# A minibinder at the phenylalanine loop of RGS3

A phenylalanine projects from a loop of Regulator of G-protein signaling 3 (RGS3), and two helices of an 83-residue minibinder gather around its ring. All structures and binding outcomes here are computed predictions, with no experiment behind them.

Target sequence: MEMFSRQQKQLLLLSFANVPSFLHRPTPEEALKWGDSLEKLLLHKYGLAAFRAFLRTEFSEENLEFWLACEEFKKIKSQSKMVSKAKKIFAEYIAIQSCKEVNLDSYTREHTKENLQNITRSCFDLAQKRIYGLMEKDSYPRFLRSDLYLDIINQKKGSSPL

Starting binder: GESEDELLEELRFDFNNKAQYLRKLFDKLRVAREAGDEATAAQALDVIDRVFGDTARIQEEHLKREGFAQAIMRELEERMARV

This is the structural model for those sequences.
Amino acid sequence: MEMFSRQQKQLLLLSFANVPSFLHRPTPEEALKWGDSLEKLLLHKYGLAAFRAFLRTEFSEENLEFWLACEEFKKIKSQSKMVSKAKKIFAEYIAIQSCKEVNLDSYTREHTKENLQNITRSCFDLAQKRIYGLMEKDSYPRFLRSDLYLDIINQKKGSSPL
Amino acid sequence: GESEDELLEELRFDFNNKAQYLRKLFDKLRVAREAGDEATAAQALDVIDRVFGDTARIQEEHLKREGFAQAIMRELEERMARV
Repeated sequence: MEMFSRQQKQLLLLSFANVPSFLHRPTPEEALKWGDSLEKLLLHKYGLAAFRAFLRTEFSEENLEFWLACEEFKKIKSQSKMVSKAKKIFAEYIAIQSCKEVNLDSYTREHTKENLQNITRSCFDLAQKRIYGLMEKDSYPRFLRSDLYLDIINQKKGSSPL
Repeated sequence: GESEDELLEELRFDFNNKAQYLRKLFDKLRVAREAGDEATAAQALDVIDRVFGDTARIQEEHLKREGFAQAIMRELEERMARV
């Protein structure tokens, strides 16, 4: 019991180490709204940081990192910078055996590869939608049941250093 | 008809993704044990248990409507859990 509890405490502390201490702690009312949708969770700065920490404990942080990279990609104005960024995103997240490979079906992976022949703002839209759906169906419901989220909405000071 | 084919394809996609995720978790467990990293091994086992248990509970209300596809997903998830 104590050894298991010590290991759990250590992993939780590592997860919280990635939530910046300067972010304003949400009220329980703010955090409850994250339960309405994944979109509301990801639009809140503290919520995003909390979800990132949760995904790290589940070895699936690359899903969020990819989704965020696609959001930033769509904001790029310069075509040359867009081409450069698209190639980096593909090599990092989509290429088979890449270091942060996200889990895509072969059709979506090939479709995205073909889009690199003529890069547009929409070239990752299918892959991004697939990964968002994975988080929405799987990790997001588990986040809402996690001690991390439940401690925030219950205002337990002894449960979270943040 | 078309909605049944769309549902089956969606379930096949979801199953493949969960299977790949579980395979990744088992790989992390194997690597952690080889390195003597007991903390990572314990975390990987914890995630495997939570992902499998949650899948069974979440799909409970849809069993009859999705009987064929559900049976396939459950069987493959059970095979992944034995790895």

That ring is target F59, surrounded by binder L25 and K28 from helix 1 and T40, Q43 and A44 from helix 2. Helix 1 also runs past the target's E101–D105 loop and the helix bearing L134, K137 and D138. Each trial modifies the reference, the best design so far.

## Around target E58 and F59

In trial 1, E38A, V47I and R50H together sharply decrease predicted affinity. In the reference, binder V47 rests against target E58 and R50 forms a salt bridge with it, while binder E38 has no steady partner. Histidine is shorter than arginine and mostly neutral, so that bridge may be lost, but the variant has no reliable pose to inspect.

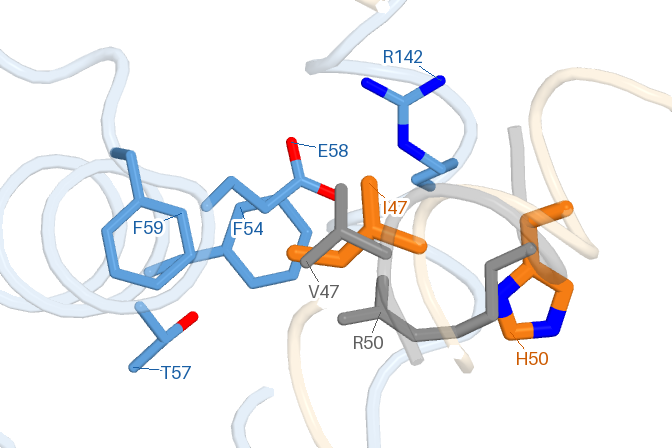
V47I and R50H near target E58, F59 and R142, with old side chains gray, new ones orange and target residues blue. Each close-up shows one of several predicted models, with close polar atoms joined by dashes; the text goes by what most predictions agree on, which may be fewer bonds.

The trial 2 variant, Y21K, L25F and D54Q, is predicted to bind much worse. It replaces a tyrosine hydrogen-bonded to the target E58 backbone, enlarges a leucine touching F59, and neutralizes the partner of target R145. Any of these could hurt, and no convincing complex emerges to separate them.

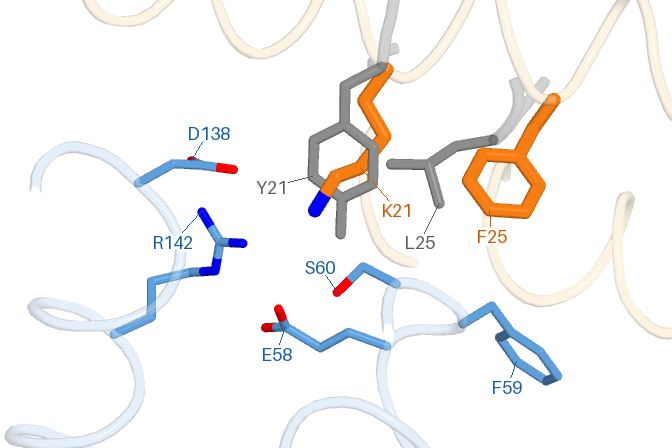
Y21K and L25F near target E58, F59 and S60.

## Helix 1 and the target's N103 loop

Trial 3 carries N17W, K24Y and E38T, and its computed binding compares very unfavorably with the reference. Binder N17 lies against target N103 and L134, where tryptophan may be too bulky, and tyrosine cannot reproduce the salt bridge from binder K24 to target E62. Both are inferences, since the variant cannot be placed with confidence.

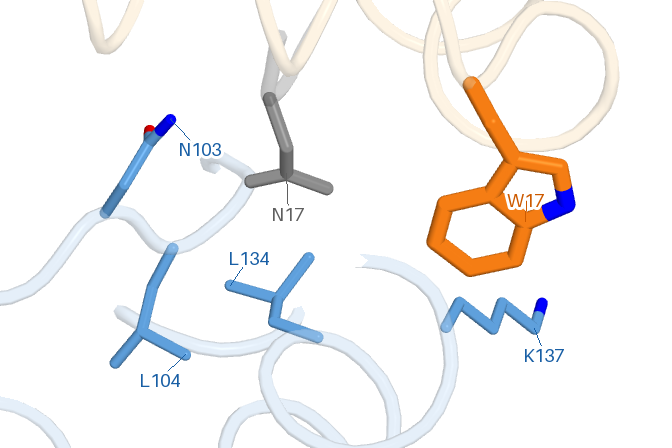
N17W laid onto the earlier pose, beside target N103, L104 and L134.

In trial 4, E9A, F13Y and N17I increase predicted affinity, and all three pass into the new reference. Binder I17 gives up asparagine's hydrogen bonding to target N103 but lies against N103, L104 and L134, suggesting that this patch suits a compact hydrophobe. Binder Y13 keeps the contact with target D105 and loses R130, while position 9 stays out of contact.

The pose also shifts: binder Q20 gains a hydrogen bond to the target L104 backbone, and binder K24 moves its backbone bond from target F59 to E101. No single change can claim the gain.

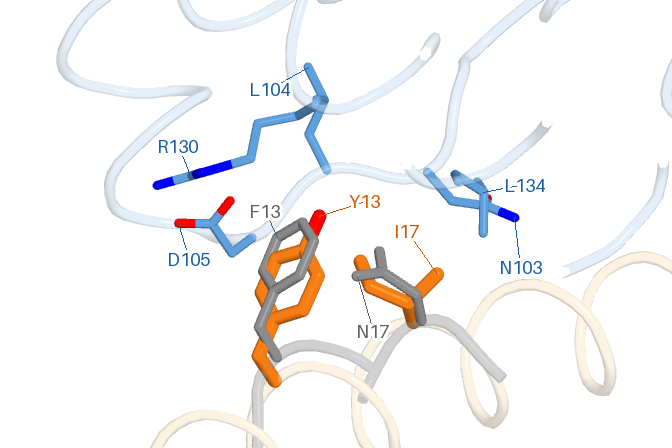
N17I and F13Y beside target N103, L104, D105, R130 and L134.

The trial 5 variant, Q20M, A44L and D46L, is predicted to bind about as well, and the reference stays. Methionine still touches target N103 but lacks the amide that bonded to L104. On helix 2, L44 meets target F59 as alanine did, and L46 picks up target F4. Extra nonpolar contact may offset the lost bond.

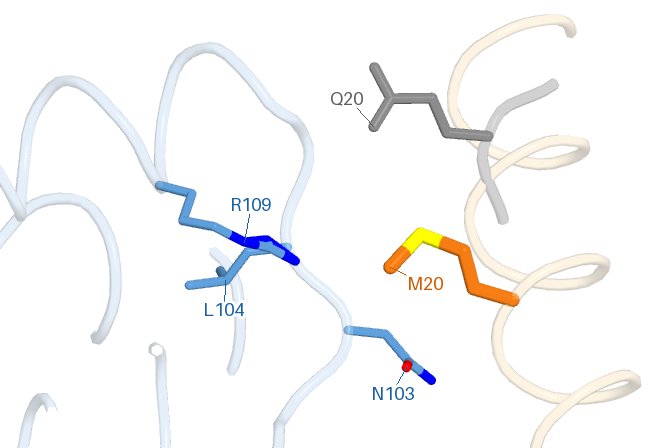
Q20M near target N103, L104 and R109, with the old binder laid onto the new pose.

With Q20M, A44L and R82A, trial 6 binds comparably in the model and is not carried forward. Binder M20 touches target N103 and L104, again without the hydrogen bond. Binder L44 stays on target F59, Q43 loses target T57, and position 82 on helix 3 makes no steady contact either way.

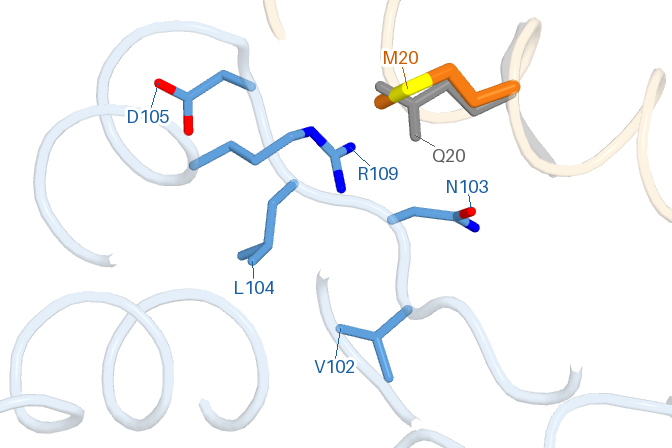
Q20M beside target V102, N103, L104 and D105.

## The collar around target F59

In trial 7, K24T, L25I and Q43K greatly decrease expected affinity. Binder I25 and K43 still touch target F59, with the backbone bond from position 43 moving from target T57 to R56. Binder T24, however, loses lysine's links to target E62 and E101, and binder Y13 and I17 come away from the N103 loop. The long lysine probably helps hold helix 1 there.

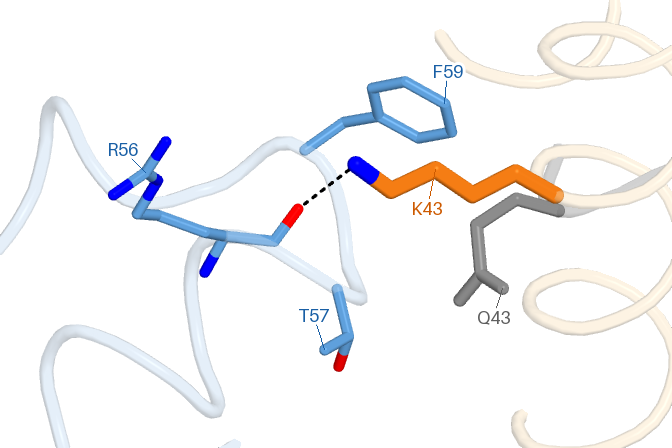
Q43K beside target R56, T57 and F59.

The trial 8 variant, A44L, D46L and F52Y, is predicted to bind better and becomes the reference. Binder L44 offers target F59 more nonpolar surface than alanine, and binder R50 now leans on target R142. Neither position 46 nor 52 has a steady target contact, so their contribution is unexplained. This design differs from trial 5 only in keeping Q20 and adding Y52, and either could matter.

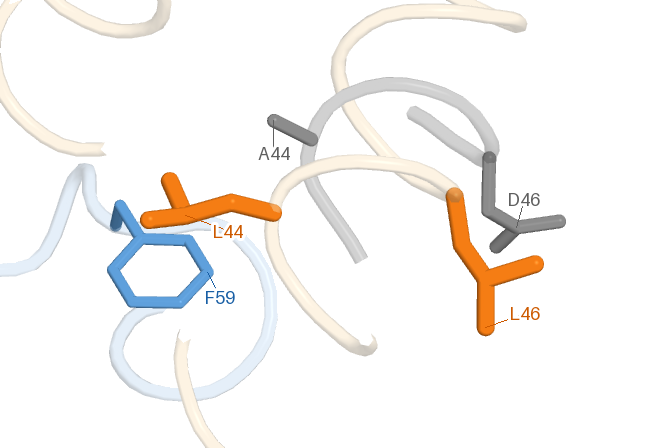
A44L and D46L with target F59.

## Along both target loops

Trial 9 carries Q20M, D54E and E77D, and its modelled binding compares unfavorably with the reference. Binder E54 gains a salt bridge to target R142 but remains near the like-charged D138, and binder position 77 stays out of contact. M20 again forfeits the bond to target L104, a plausible cost.

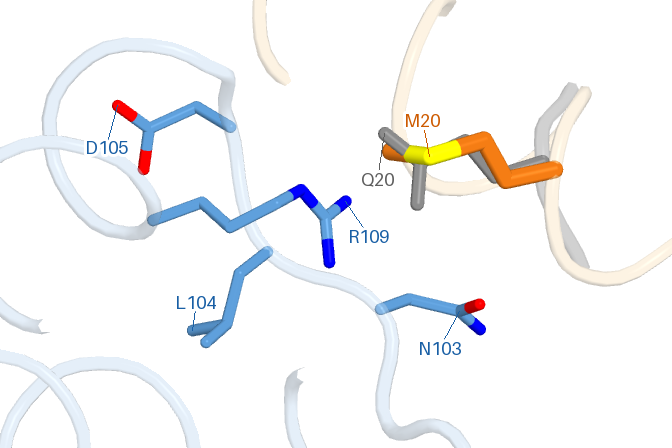
Q20M near target N103, L104, D105 and R109.

In trial 10, I17Y, K24W and Q43D sharply lower predicted affinity. Binder Y17 hydrogen-bonds to target N63 and N103 but leaves L104. W24 lies along target E101–N103 without lysine's salt bridge or hydrogen bonds, while binder D43 and Q20 lose their bonds to the target backbone. The new aromatic contacts apparently cannot repay these losses.

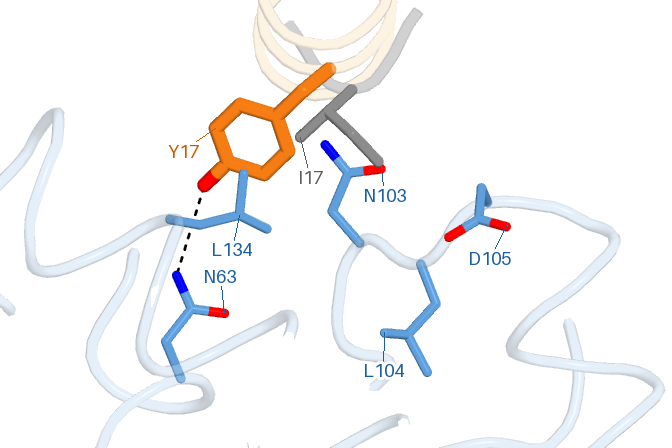
I17Y among target N63, N103, L104 and L134.

The trial 11 variant, Q20R, Y21V and L44I, is expected to bind far worse. Binder R20 trades glutamine's loop contacts for a likely repulsion from target R109. V21 has neither the reach nor the hydroxyl of tyrosine, and loses target E58 and S60. I44 still meets target F59, making it the less obvious suspect.

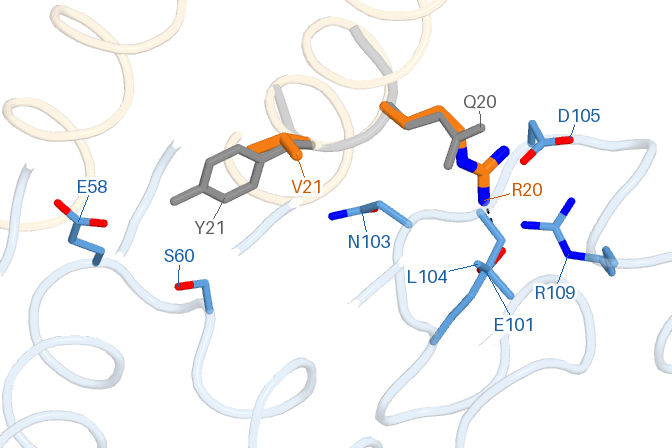
Q20R and Y21V near target E58, S60, N103 and R109.

With E10Q, I17T and K28R, trial 12 binds much less favorably in the model. Binder position 10 still only grazes target K137, and R28 stays on F59. T17 keeps target L134 but loses N103 and L104, which suggests that threonine is too small or too polar for this patch.

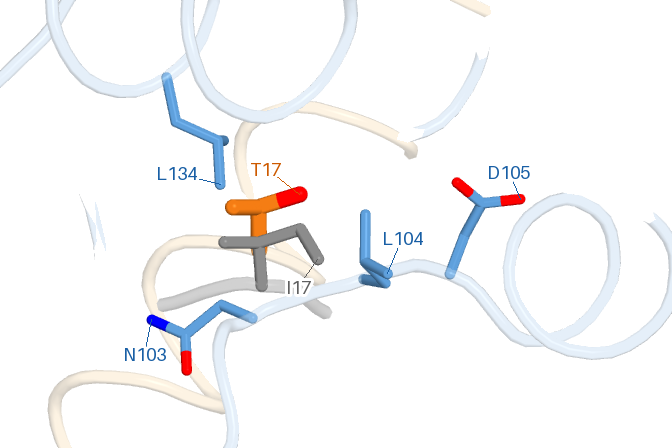
I17T beside target N103, L104 and L134.

In trial 13, Y13F, Q20M and L44A greatly reduce computed affinity. The new side chains still touch target D105, N103 and F59, respectively, and the evident loss is the bond to the L104 backbone. Other Q20M variants suffer less, so the missing tyrosine hydroxyl or thinner cover on F59 may add to the cost.

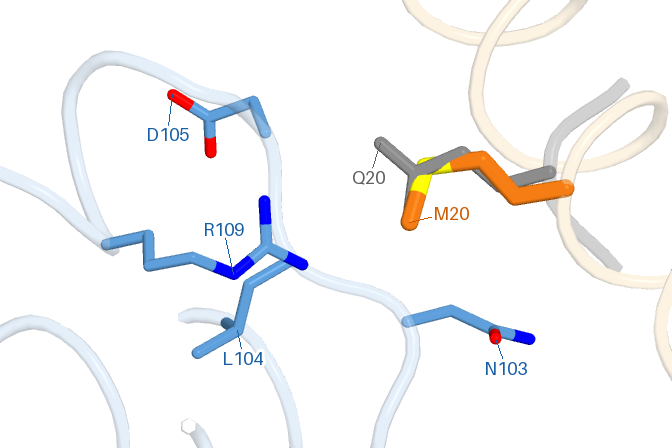
Q20M beside target N103, L104 and D105.

## From target K137 across to the loops

The trial 14 variant, E10T, Y13F and A42I, is predicted to bind much worse. Binder T10 loses only a glancing contact with target K137, F13 stays on D105, and binder position 42 has no steady partner. The contacts do not explain so large a drop. Y13F is shared with trial 13, which is suggestive, but it is never tested alone.

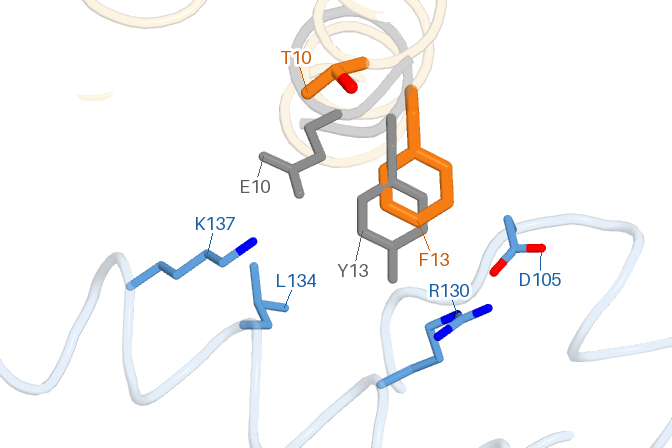
Y13F and E10T near target D105, R130 and K137.

Trial 15 carries D14V, K28D and V47F, and its computed binding falls far below the reference, with no dependable pose. Valine cannot form aspartate's salt bridge to target K137. D28 replaces a long chain lying on target F59 with a short acid, and F47 may crowd target E58 and F59.

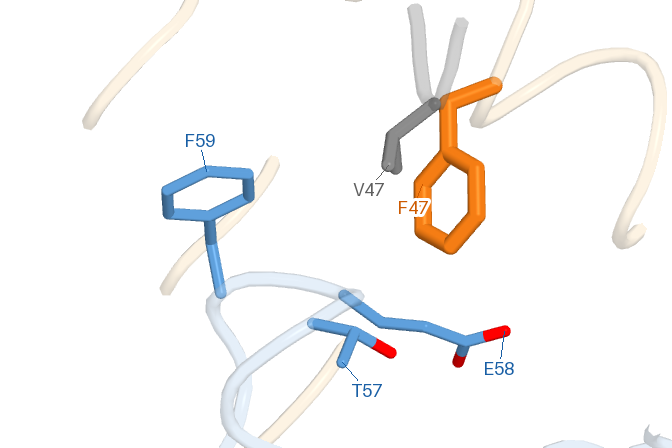
V47F laid onto the earlier pose, beside target T57, E58 and F59.

In trial 16, E10D, Y21E and Q43H steeply decrease predicted affinity. The pose is uncertain, but Y21E would put a carboxylate near the acidic target E58, where tyrosine bonds to the backbone. Histidine may also fail to match the bond from binder Q43 to target T57.

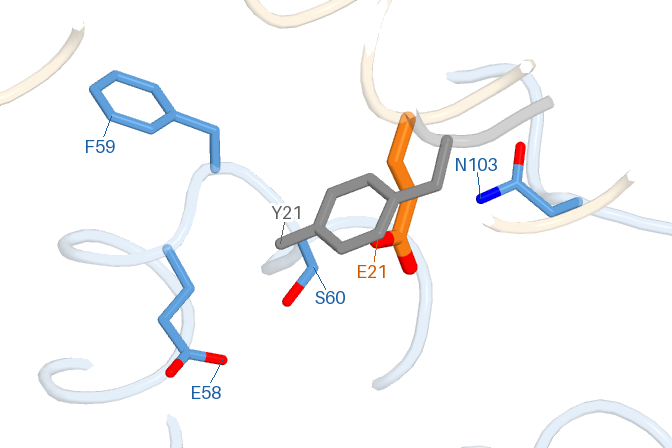
Y21E laid onto the earlier pose, near target E58, S60 and N103.

The trial 17 variant, D14E, Q20E and R50K, is modelled to bind far worse and finds no credible placement. Binder positions 14 and 50 keep their charges, though their bridges to target K137 and E58 may depend on length and shape. Glutamate at position 20 lacks the amide donor that probably serves target L104.

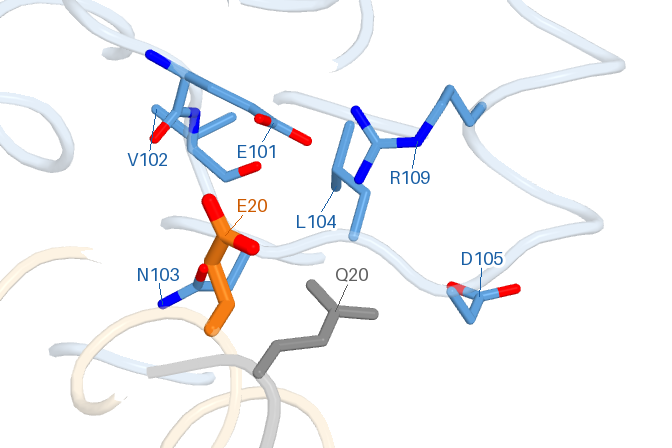
Q20E laid onto the earlier pose, beside target N103, L104 and D105.

With I17L, K18M and L25Q, trial 18 compares very poorly with the reference in predicted binding. M18 cannot form lysine's salt bridge to target D138, Q25 brings a polar amide toward target F59, and L17 branches differently from isoleucine. Without a trustworthy pose, these remain possible causes.

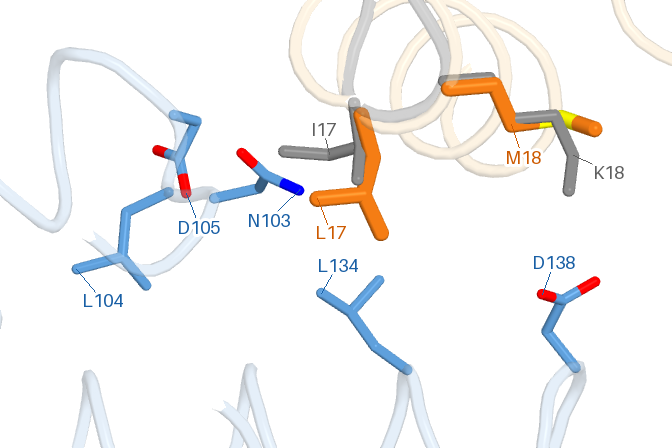
I17L and K18M laid onto the earlier pose, near target N103, L134 and D138.

## The whole interface

The best design comes from trial 8. It carries E9A, F13Y, N17I, A44L, D46L and F52Y, has a confidently modelled interface, and is predicted to bind far better than the start.

Final binder: GESEDELLAELRYDFNIKAQYLRKLFDKLRVAREAGDEATAAQLLLVIDRVYGDTARIQEEHLKREGFAQAIMRELEERMARV

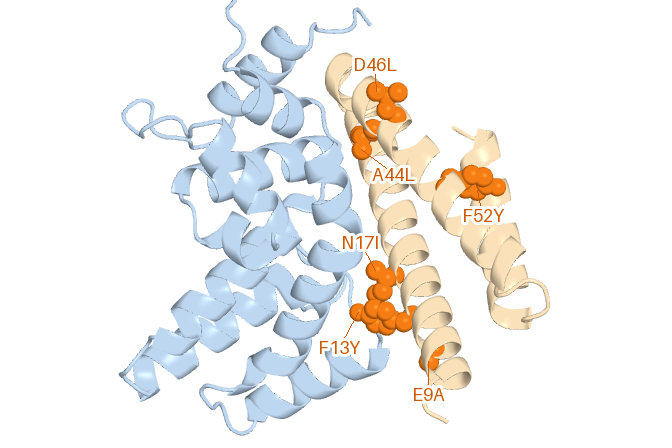
The final complex, with the target pale blue, the binder pale orange and side chains that differ from the start as orange spheres.

Because changes always come in groups, preferences at single positions are inferences. The predictions favor a largely aliphatic collar around target F59, built from binder L25, L44, V47 and the stem of K28, with T40 and Q43 alongside. They also favor a compact hydrophobe, isoleucine, at binder position 17 against target N103, L104 and L134, and perhaps tyrosine at 13 over target D105.

Around this packing, they favor side chains that hydrogen-bond to the target backbone: binder Q20 to L104, Y21 to E58, K24 to E101 and Q43 to T57. Matched charges complete the site, pairing binder D14, K18, K24 and R50 with target K137, D138, E62 and E58, respectively.

The predictions argue against aromatic or small polar residues at binder position 17, methionine or a charge at 20, and replacing Y21 or K24. Even charge-preserving swaps at the salt bridges deserve caution.